Student: The target is GspS-beta, a pilot lipoprotein of the Vibrio type II secretion system, and the binder is an antibody Fv. Given these sequences, where is the site?

Target: MTSLTRYTLLSLIAVFLFGCSGNTDKQRQIEAIAQHRATTLSNSLPIEHGPLTIMQAKAVGNSVQLMMIYNGEAASSAQQLLEGSIRYYCNNSEVKANLVHGVIYNIKLRSPRGKLLAERVITENSCAKKAE

Starting antibody: VH: QVQLVQSGAEVKKPGASVKVSCKGSGYTFTEHNIHWVRQAPGQRLEWIGEIDTFSREAKYNQKFKGRVTLTVDISASTAYMELSSLRSEDTAVYYCARQPRMIIFMDLFIWGQGTLVTVSS VL: DVVMTQSPLSLPVTPGEPASISCRSSQSLFNDYGYNALNWYLQKPGQSPQLLIYGASYRASGVPDRFSGSGSGTDFTLKISRVEAEDVGVYYCMQSVQTPYTFGQGTKVEIK

Tutor: It spans several helices and a neighboring strand and loop. All structures and outcomes here are computational predictions, with no experimental check. Numbering is sequential along each chain. Antibody residues are marked heavy or light, and unmarked ones belong to the target. Each variant is compared with the template, the best design so far.

Student: What does heavy R101G do? This CDR-H3 arginine forms a salt bridge with Glu94, rests against Asn92, and has backbone hydrogen bonds to Tyr88 and Asn92.

Tutor: Predicted binding is much weaker. No reliable pose emerges, but losing the charge pair and loosening the loop are plausible causes.

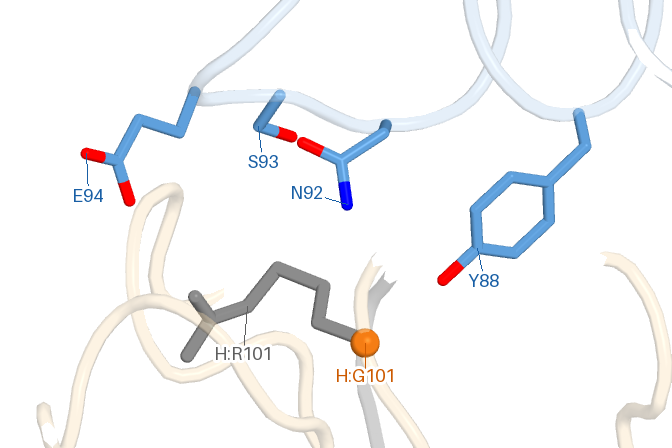
Heavy R101G, with the old residue gray, the new one orange, and target Tyr88, Asn92, Ser93 and Glu94 blue. The close-ups each come from a single predicted structure, whose polar contacts are dashed; the text goes by what most predictions agree on, which may be fewer bonds.

Student: And heavy Q99R, where a CDR-H3 glutamine only grazes Tyr88?

Tutor: That is expected to enhance affinity, and the variant becomes the template. Arginine hydrogen-bonds to Tyr88, probably thanks to its longer reach, although heavy Asp107 loses a hydrogen bond to His49.

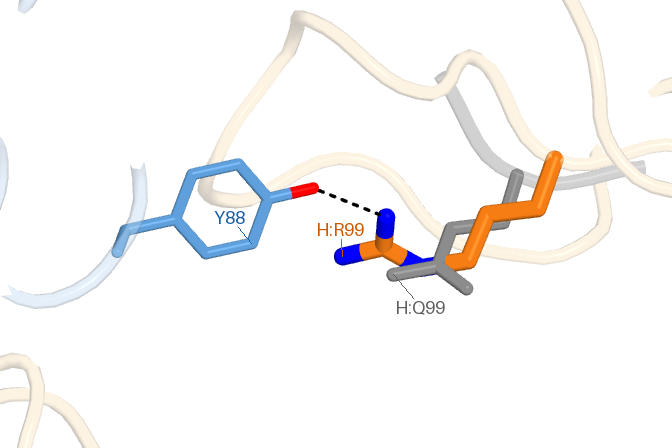
Heavy Q99R beside target Tyr88.

Student: Heavy R101N puts asparagine in place of the arginine paired with Glu94. What follows?

Tutor: The predicted effect is strongly negative. The backbone bonds to Tyr88 and Asn92 survive, but the salt bridge and the packing against Asn92 disappear, suggesting that the side chain itself matters.

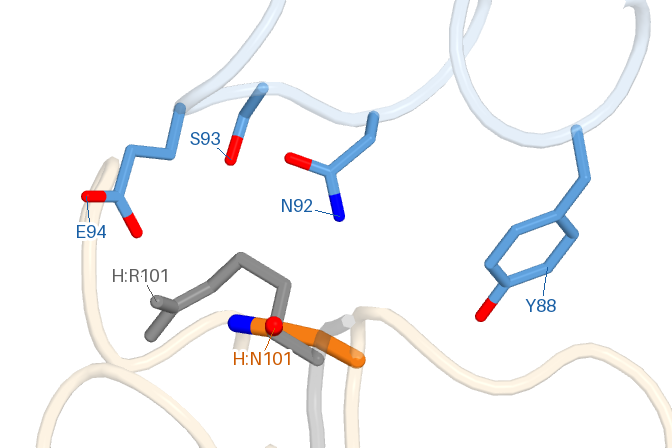
Heavy R101N with target Tyr88, Asn92 and Glu94.

Student: In CDR-L1, light Tyr33 lies against Arg87 and Tyr88. What about light Y33G?

Tutor: It is predicted to bind more weakly. Glycine merely brushes Gln80, Leu81 and Gly84, so it probably leaves this helix face poorly covered.

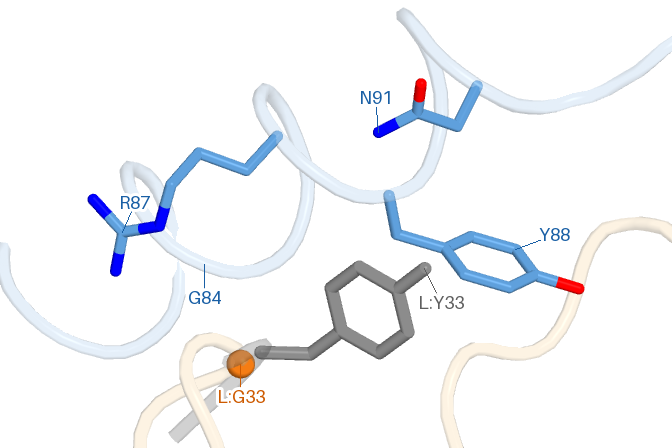
Light Y33G with target Gly84, Arg87 and Tyr88.

Student: How does heavy R99L fare, replacing the arginine that hydrogen-bonds to Tyr88?

Tutor: It is expected to reduce affinity sharply. The pose is too uncertain to read, but leucine's side chain cannot donate that hydrogen bond, which may contribute.

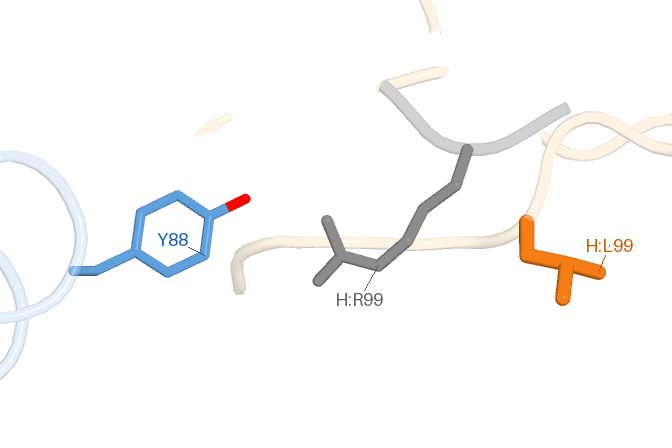
Heavy R99L, laid onto the template's pose, near target Tyr88.

Student: Suppose heavy R101H comes with light D32Q. The arginine pairs with Glu94, and the CDR-L1 aspartate has a backbone hydrogen bond to Arg87.

Tutor: Predicted binding is far weaker, with no dependable pose. The two effects cannot be separated, though the result fits the other substitutions at heavy 101.

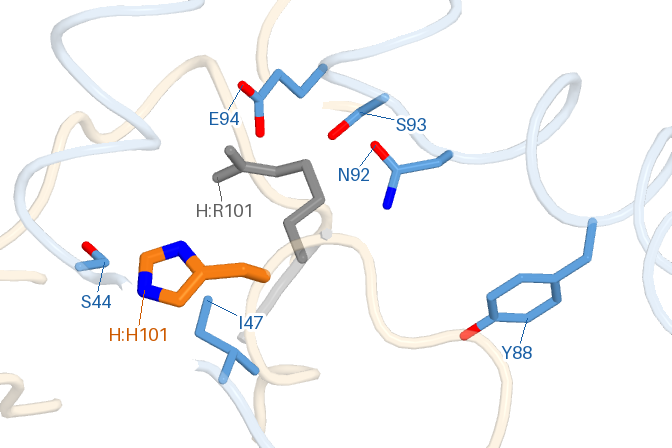
Heavy R101H with target Tyr88, Asn92 and Glu94.

Student: What of heavy I104L with light Y33W? The CDR-H3 isoleucine touches His49, Ser85, Tyr88 and Tyr89, while the tyrosine meets Arg87 and Tyr88.

Tutor: Together they have a large negative predicted effect. Leucine keeps only Tyr88, while tryptophan retains the tyrosine's partners and adds Asn91. Altered branching or added bulk could spoil the fit, but neither is isolated.

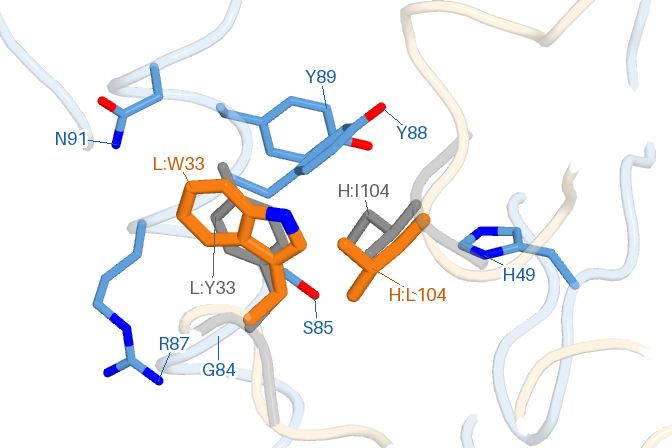
Heavy I104L and light Y33W with target His49, Ser85, Arg87, Tyr88 and Asn91.

Student: Heavy E31R reverses a charge in CDR-H1. The glutamate pairs with Arg37, touches Thr40, and sits near the like-charged Glu94. What happens?

Tutor: The variant is predicted to bind more weakly. Arginine keeps Thr40 and forms a salt bridge with Glu94, which apparently does not repay losing the one with Arg37.

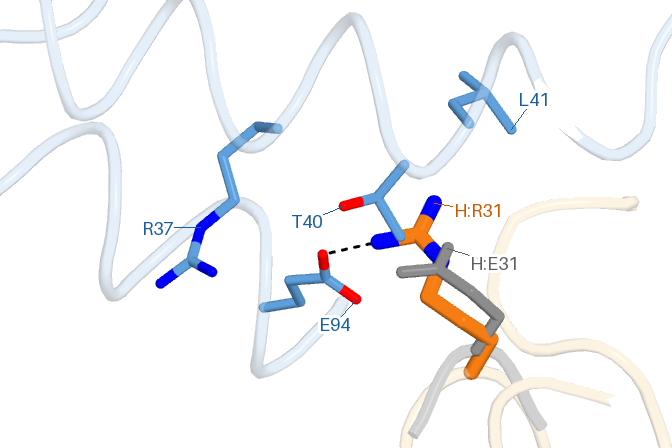
Heavy E31R with target Arg37, Thr40 and Glu94.

Student: And heavy F109D? That CDR-H3 phenylalanine has no consistent contact with the target.

Tutor: Predicted binding is stronger, so this substitution joins the template. Aspartate has no consistent contact here either. Heavy Arg99 gains packing against Tyr88 while some packing elsewhere is lost, so the contacts offer no clear explanation.

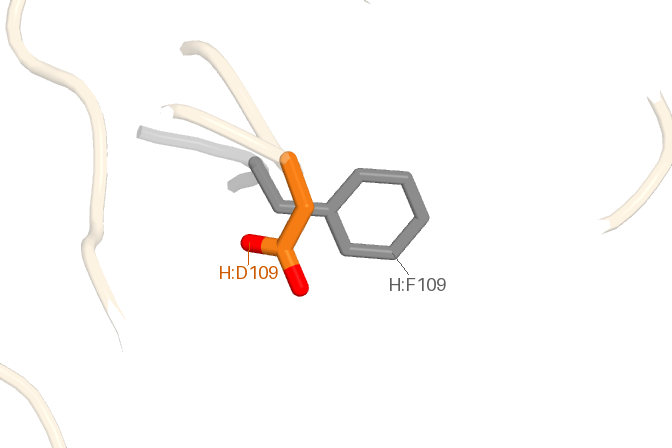
Heavy F109D, with no target residue close enough to draw.

Student: Light Tyr33 now covers Gly84, Arg87 and Tyr88. What does light Y33L do?

Tutor: Predicted binding is essentially unchanged, and the template stays. Leucine covers the same residues, suggesting that this packing does not require an aromatic ring.

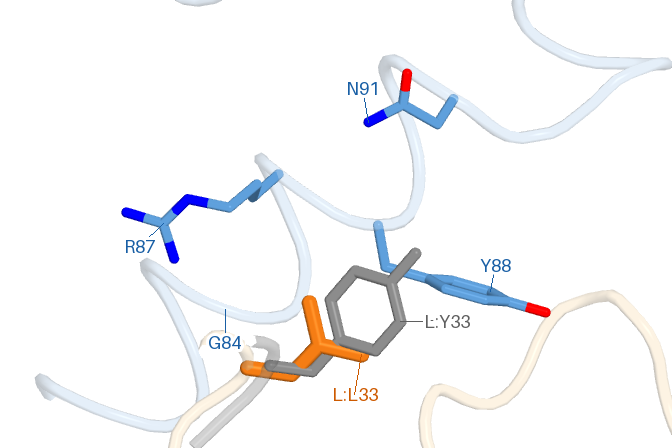
Light Y33L with target Gly84, Arg87 and Tyr88.

Student: What about heavy I103L, where a CDR-H3 isoleucine nestles against Ile47, His49 and Ile54?

Tutor: The predicted effect is neutral, and it is not carried forward. Leucine loses Ile54 but keeps Ile47 and His49, so a similar hydrophobic side chain seems adequate.

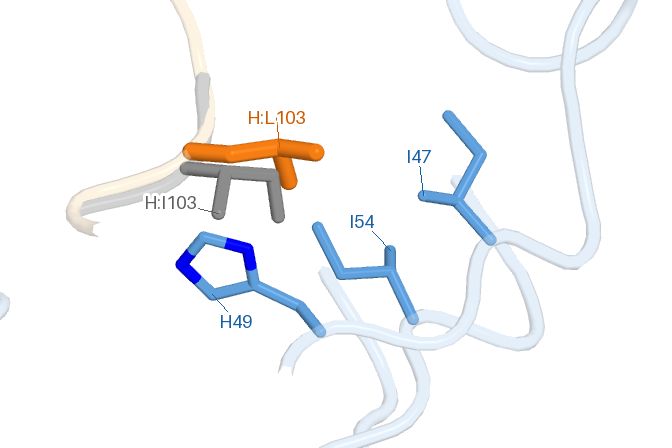
Heavy I103L with target Ile47, His49 and Ile54.

Student: Consider heavy I104P together with light Y33L. The isoleucine touches Ser85 and Tyr88, and the tyrosine touches Gly84, Arg87 and Tyr88.

Tutor: This variant is predicted to bind more tightly, and both substitutions enter the template. The pose shifts: proline meets Leu52, Ser85 and Tyr88, while leucine settles against Leu81, Gly84 and Ser85. Heavy Pro100 gains Ile47 and His49, and heavy Ile103 gains Leu52, though heavy Met102 leaves Leu41. Since light Y33L alone is neutral, the proline probably drives the gain by reshaping the loop, perhaps with the leucine's help.

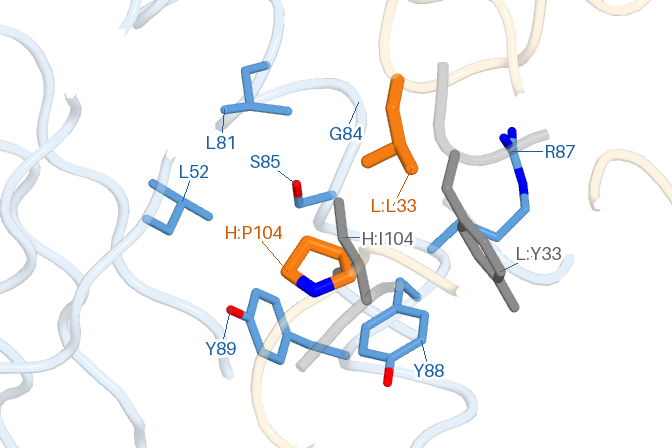
Heavy I104P and light Y33L with target Leu52, Leu81, Gly84, Ser85 and Tyr88.

Student: How about heavy F54L with heavy F105Y? The first phenylalanine, in CDR-H2, covers Ser93, Glu94 and Ala97. The second, in CDR-H3, meets Pro51, Leu52 and Leu81, with a backbone hydrogen bond to His49.

Tutor: The pair is expected to reduce affinity greatly. Leucine keeps only Glu94, and tyrosine lies against His49 and Tyr88 instead. Hydrogen bonds from heavy Asp52 to Ser93 and heavy Asp109 to His49, both present in this template, also go, as does light Asp32's salt bridge with Arg87. Reduced coverage or a hydroxyl unsuited to a nonpolar patch could be responsible.

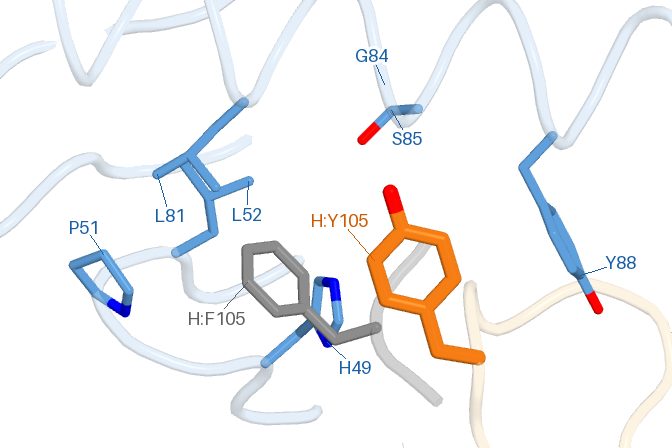
Heavy F105Y with target His49, Pro51, Leu52, Leu81 and Tyr88.

Student: Heavy Glu31 still pairs with Arg37, close to Glu94. What is the effect of heavy E31W?

Tutor: Predicted binding is much weaker. Tryptophan leans on Leu41, the salt bridge is gone, and heavy Thr28 loses its hydrogen bond to Ser44. As with arginine here, the new contact seems a poor trade for an acidic partner to Arg37.

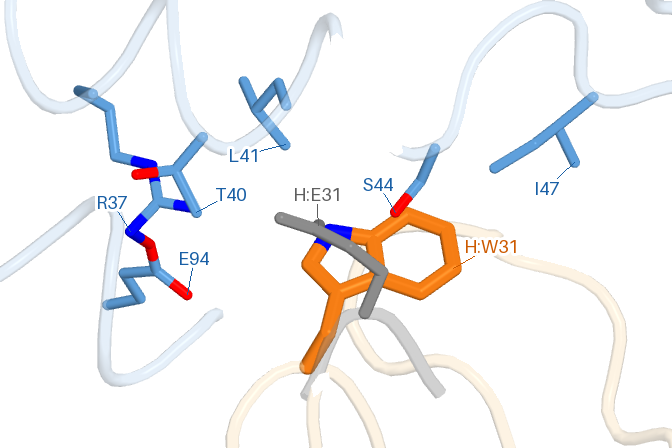
Heavy E31W with target Arg37, Leu41, Ser44 and Glu94.

Student: And heavy I103D with light Y101F? The isoleucine touches Ile47, His49, Leu52 and Ile54, with a backbone bond to Tyr88. The CDR-L3 tyrosine has no regular target contact.

Tutor: The predicted effect is strongly negative, and the pose is uncertain. Placing a charge against a largely hydrophobic patch is a likely cause, although the light substitution cannot be excluded.

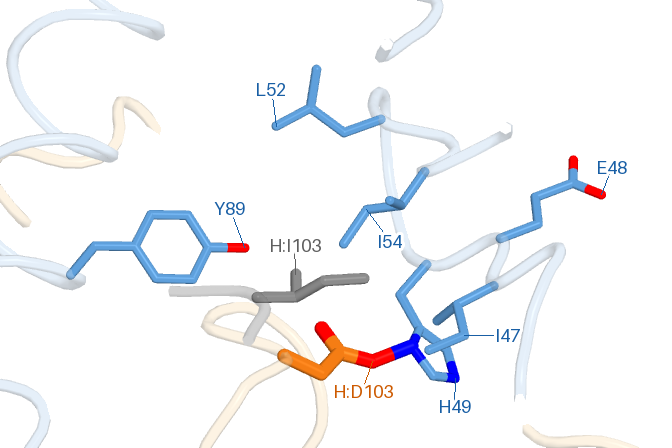
Heavy I103D with target Ile47, His49, Leu52 and Ile54.

Student: What happens with heavy M102W plus heavy F105P? The CDR-H3 methionine touches Tyr89 and Val95, with a backbone bond to Tyr89. The phenylalanine touches Pro51, Leu52 and Leu81, with a backbone bond to His49.

Tutor: It is predicted to bind far more weakly, with no trustworthy placement. Tryptophan may be too large, or proline may cost packing and distort the backbone; their shares are unknown.

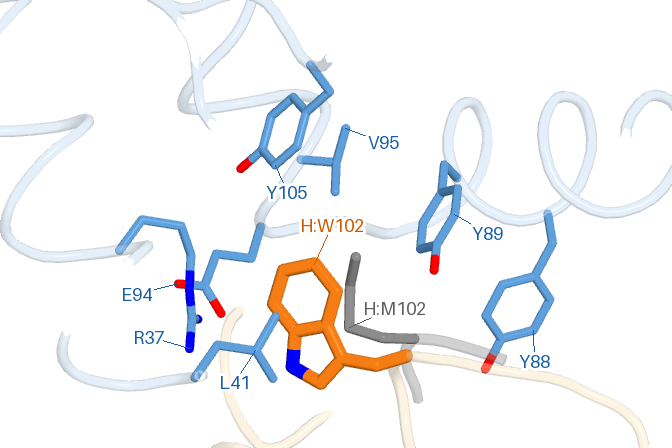
Heavy M102W with target Leu41, Tyr89 and Val95.

Student: And heavy R101I with heavy F105P? That replaces the arginine bonded to Tyr88, Asn92 and Glu94, and the same phenylalanine against Pro51, Leu52 and Leu81.

Tutor: This is expected to reduce affinity severely, and no reliable pose results. Losing the salt bridge and losing the ring could each contribute, but neither substitution appears alone.

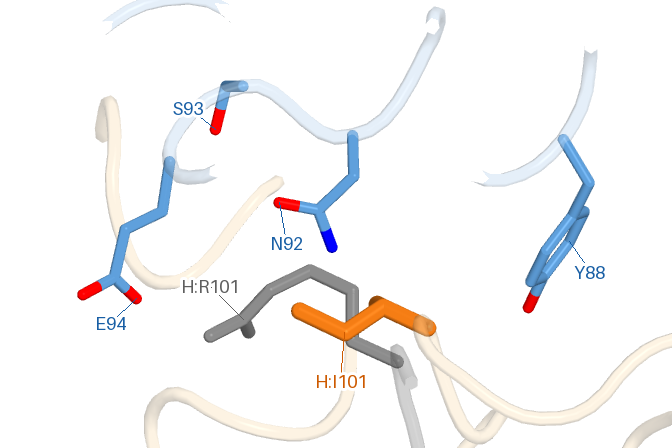
Heavy R101I with target Tyr88, Asn92 and Glu94.

Student: Which design is best overall?

Tutor: The template carrying heavy Q99R, heavy I104P, heavy F109D and light Y33L. Its predicted binding is much stronger than the starting antibody's, and its interface is modelled with confidence.

Final antibody: VH: QVQLVQSGAEVKKPGASVKVSCKGSGYTFTEHNIHWVRQAPGQRLEWIGEIDTFSREAKYNQKFKGRVTLTVDISASTAYMELSSLRSEDTAVYYCARRPRMIPFMDLDIWGQGTLVTVSS VL: DVVMTQSPLSLPVTPGEPASISCRSSQSLFNDLGYNALNWYLQKPGQSPQLLIYGASYRASGVPDRFSGSGSGTDFTLKISRVEAEDVGVYYCMQSVQTPYTFGQGTKVEIK

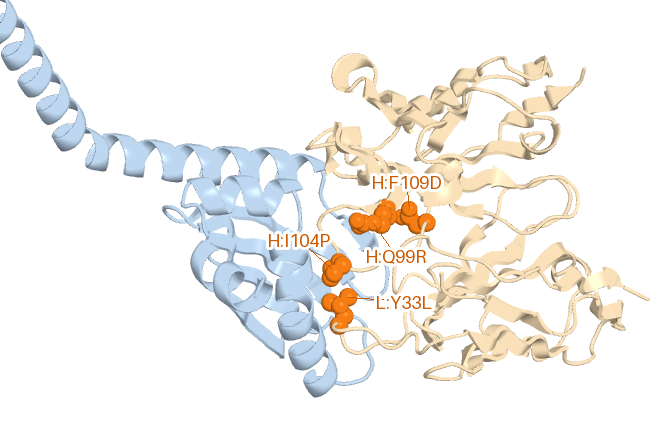
The final complex, with the target pale blue, the antibody pale orange, and side chains that differ from the start as orange spheres.

Student: So what does this target want from a binder?

Tutor: The predictions favor a CDR-H3 with polar anchors beside a hydrophobic stretch. The anchors are arginine at heavy 99 for Tyr88 and arginine at heavy 101 for Glu94. The stretch has methionine at heavy 102, isoleucine at heavy 103 (leucine is comparable in the earlier pose), proline at heavy 104 and phenylalanine at heavy 105.

Around that loop, they favor glutamate at heavy 31 for Arg37, aspartate at heavy 109, and a side chain such as leucine at light 33 to cover the helix around Gly84. Heavy Phe54 covers Ser93, Glu94 and Ala97, although its importance, like that of heavy Met102 and heavy Phe105, rests on paired substitutions.

They argue against removing either arginine, giving up the acid facing Arg37, or trimming light 33 to glycine. More tentatively, they also disfavor adding charge, polarity or bulk to the hydrophobic stretch.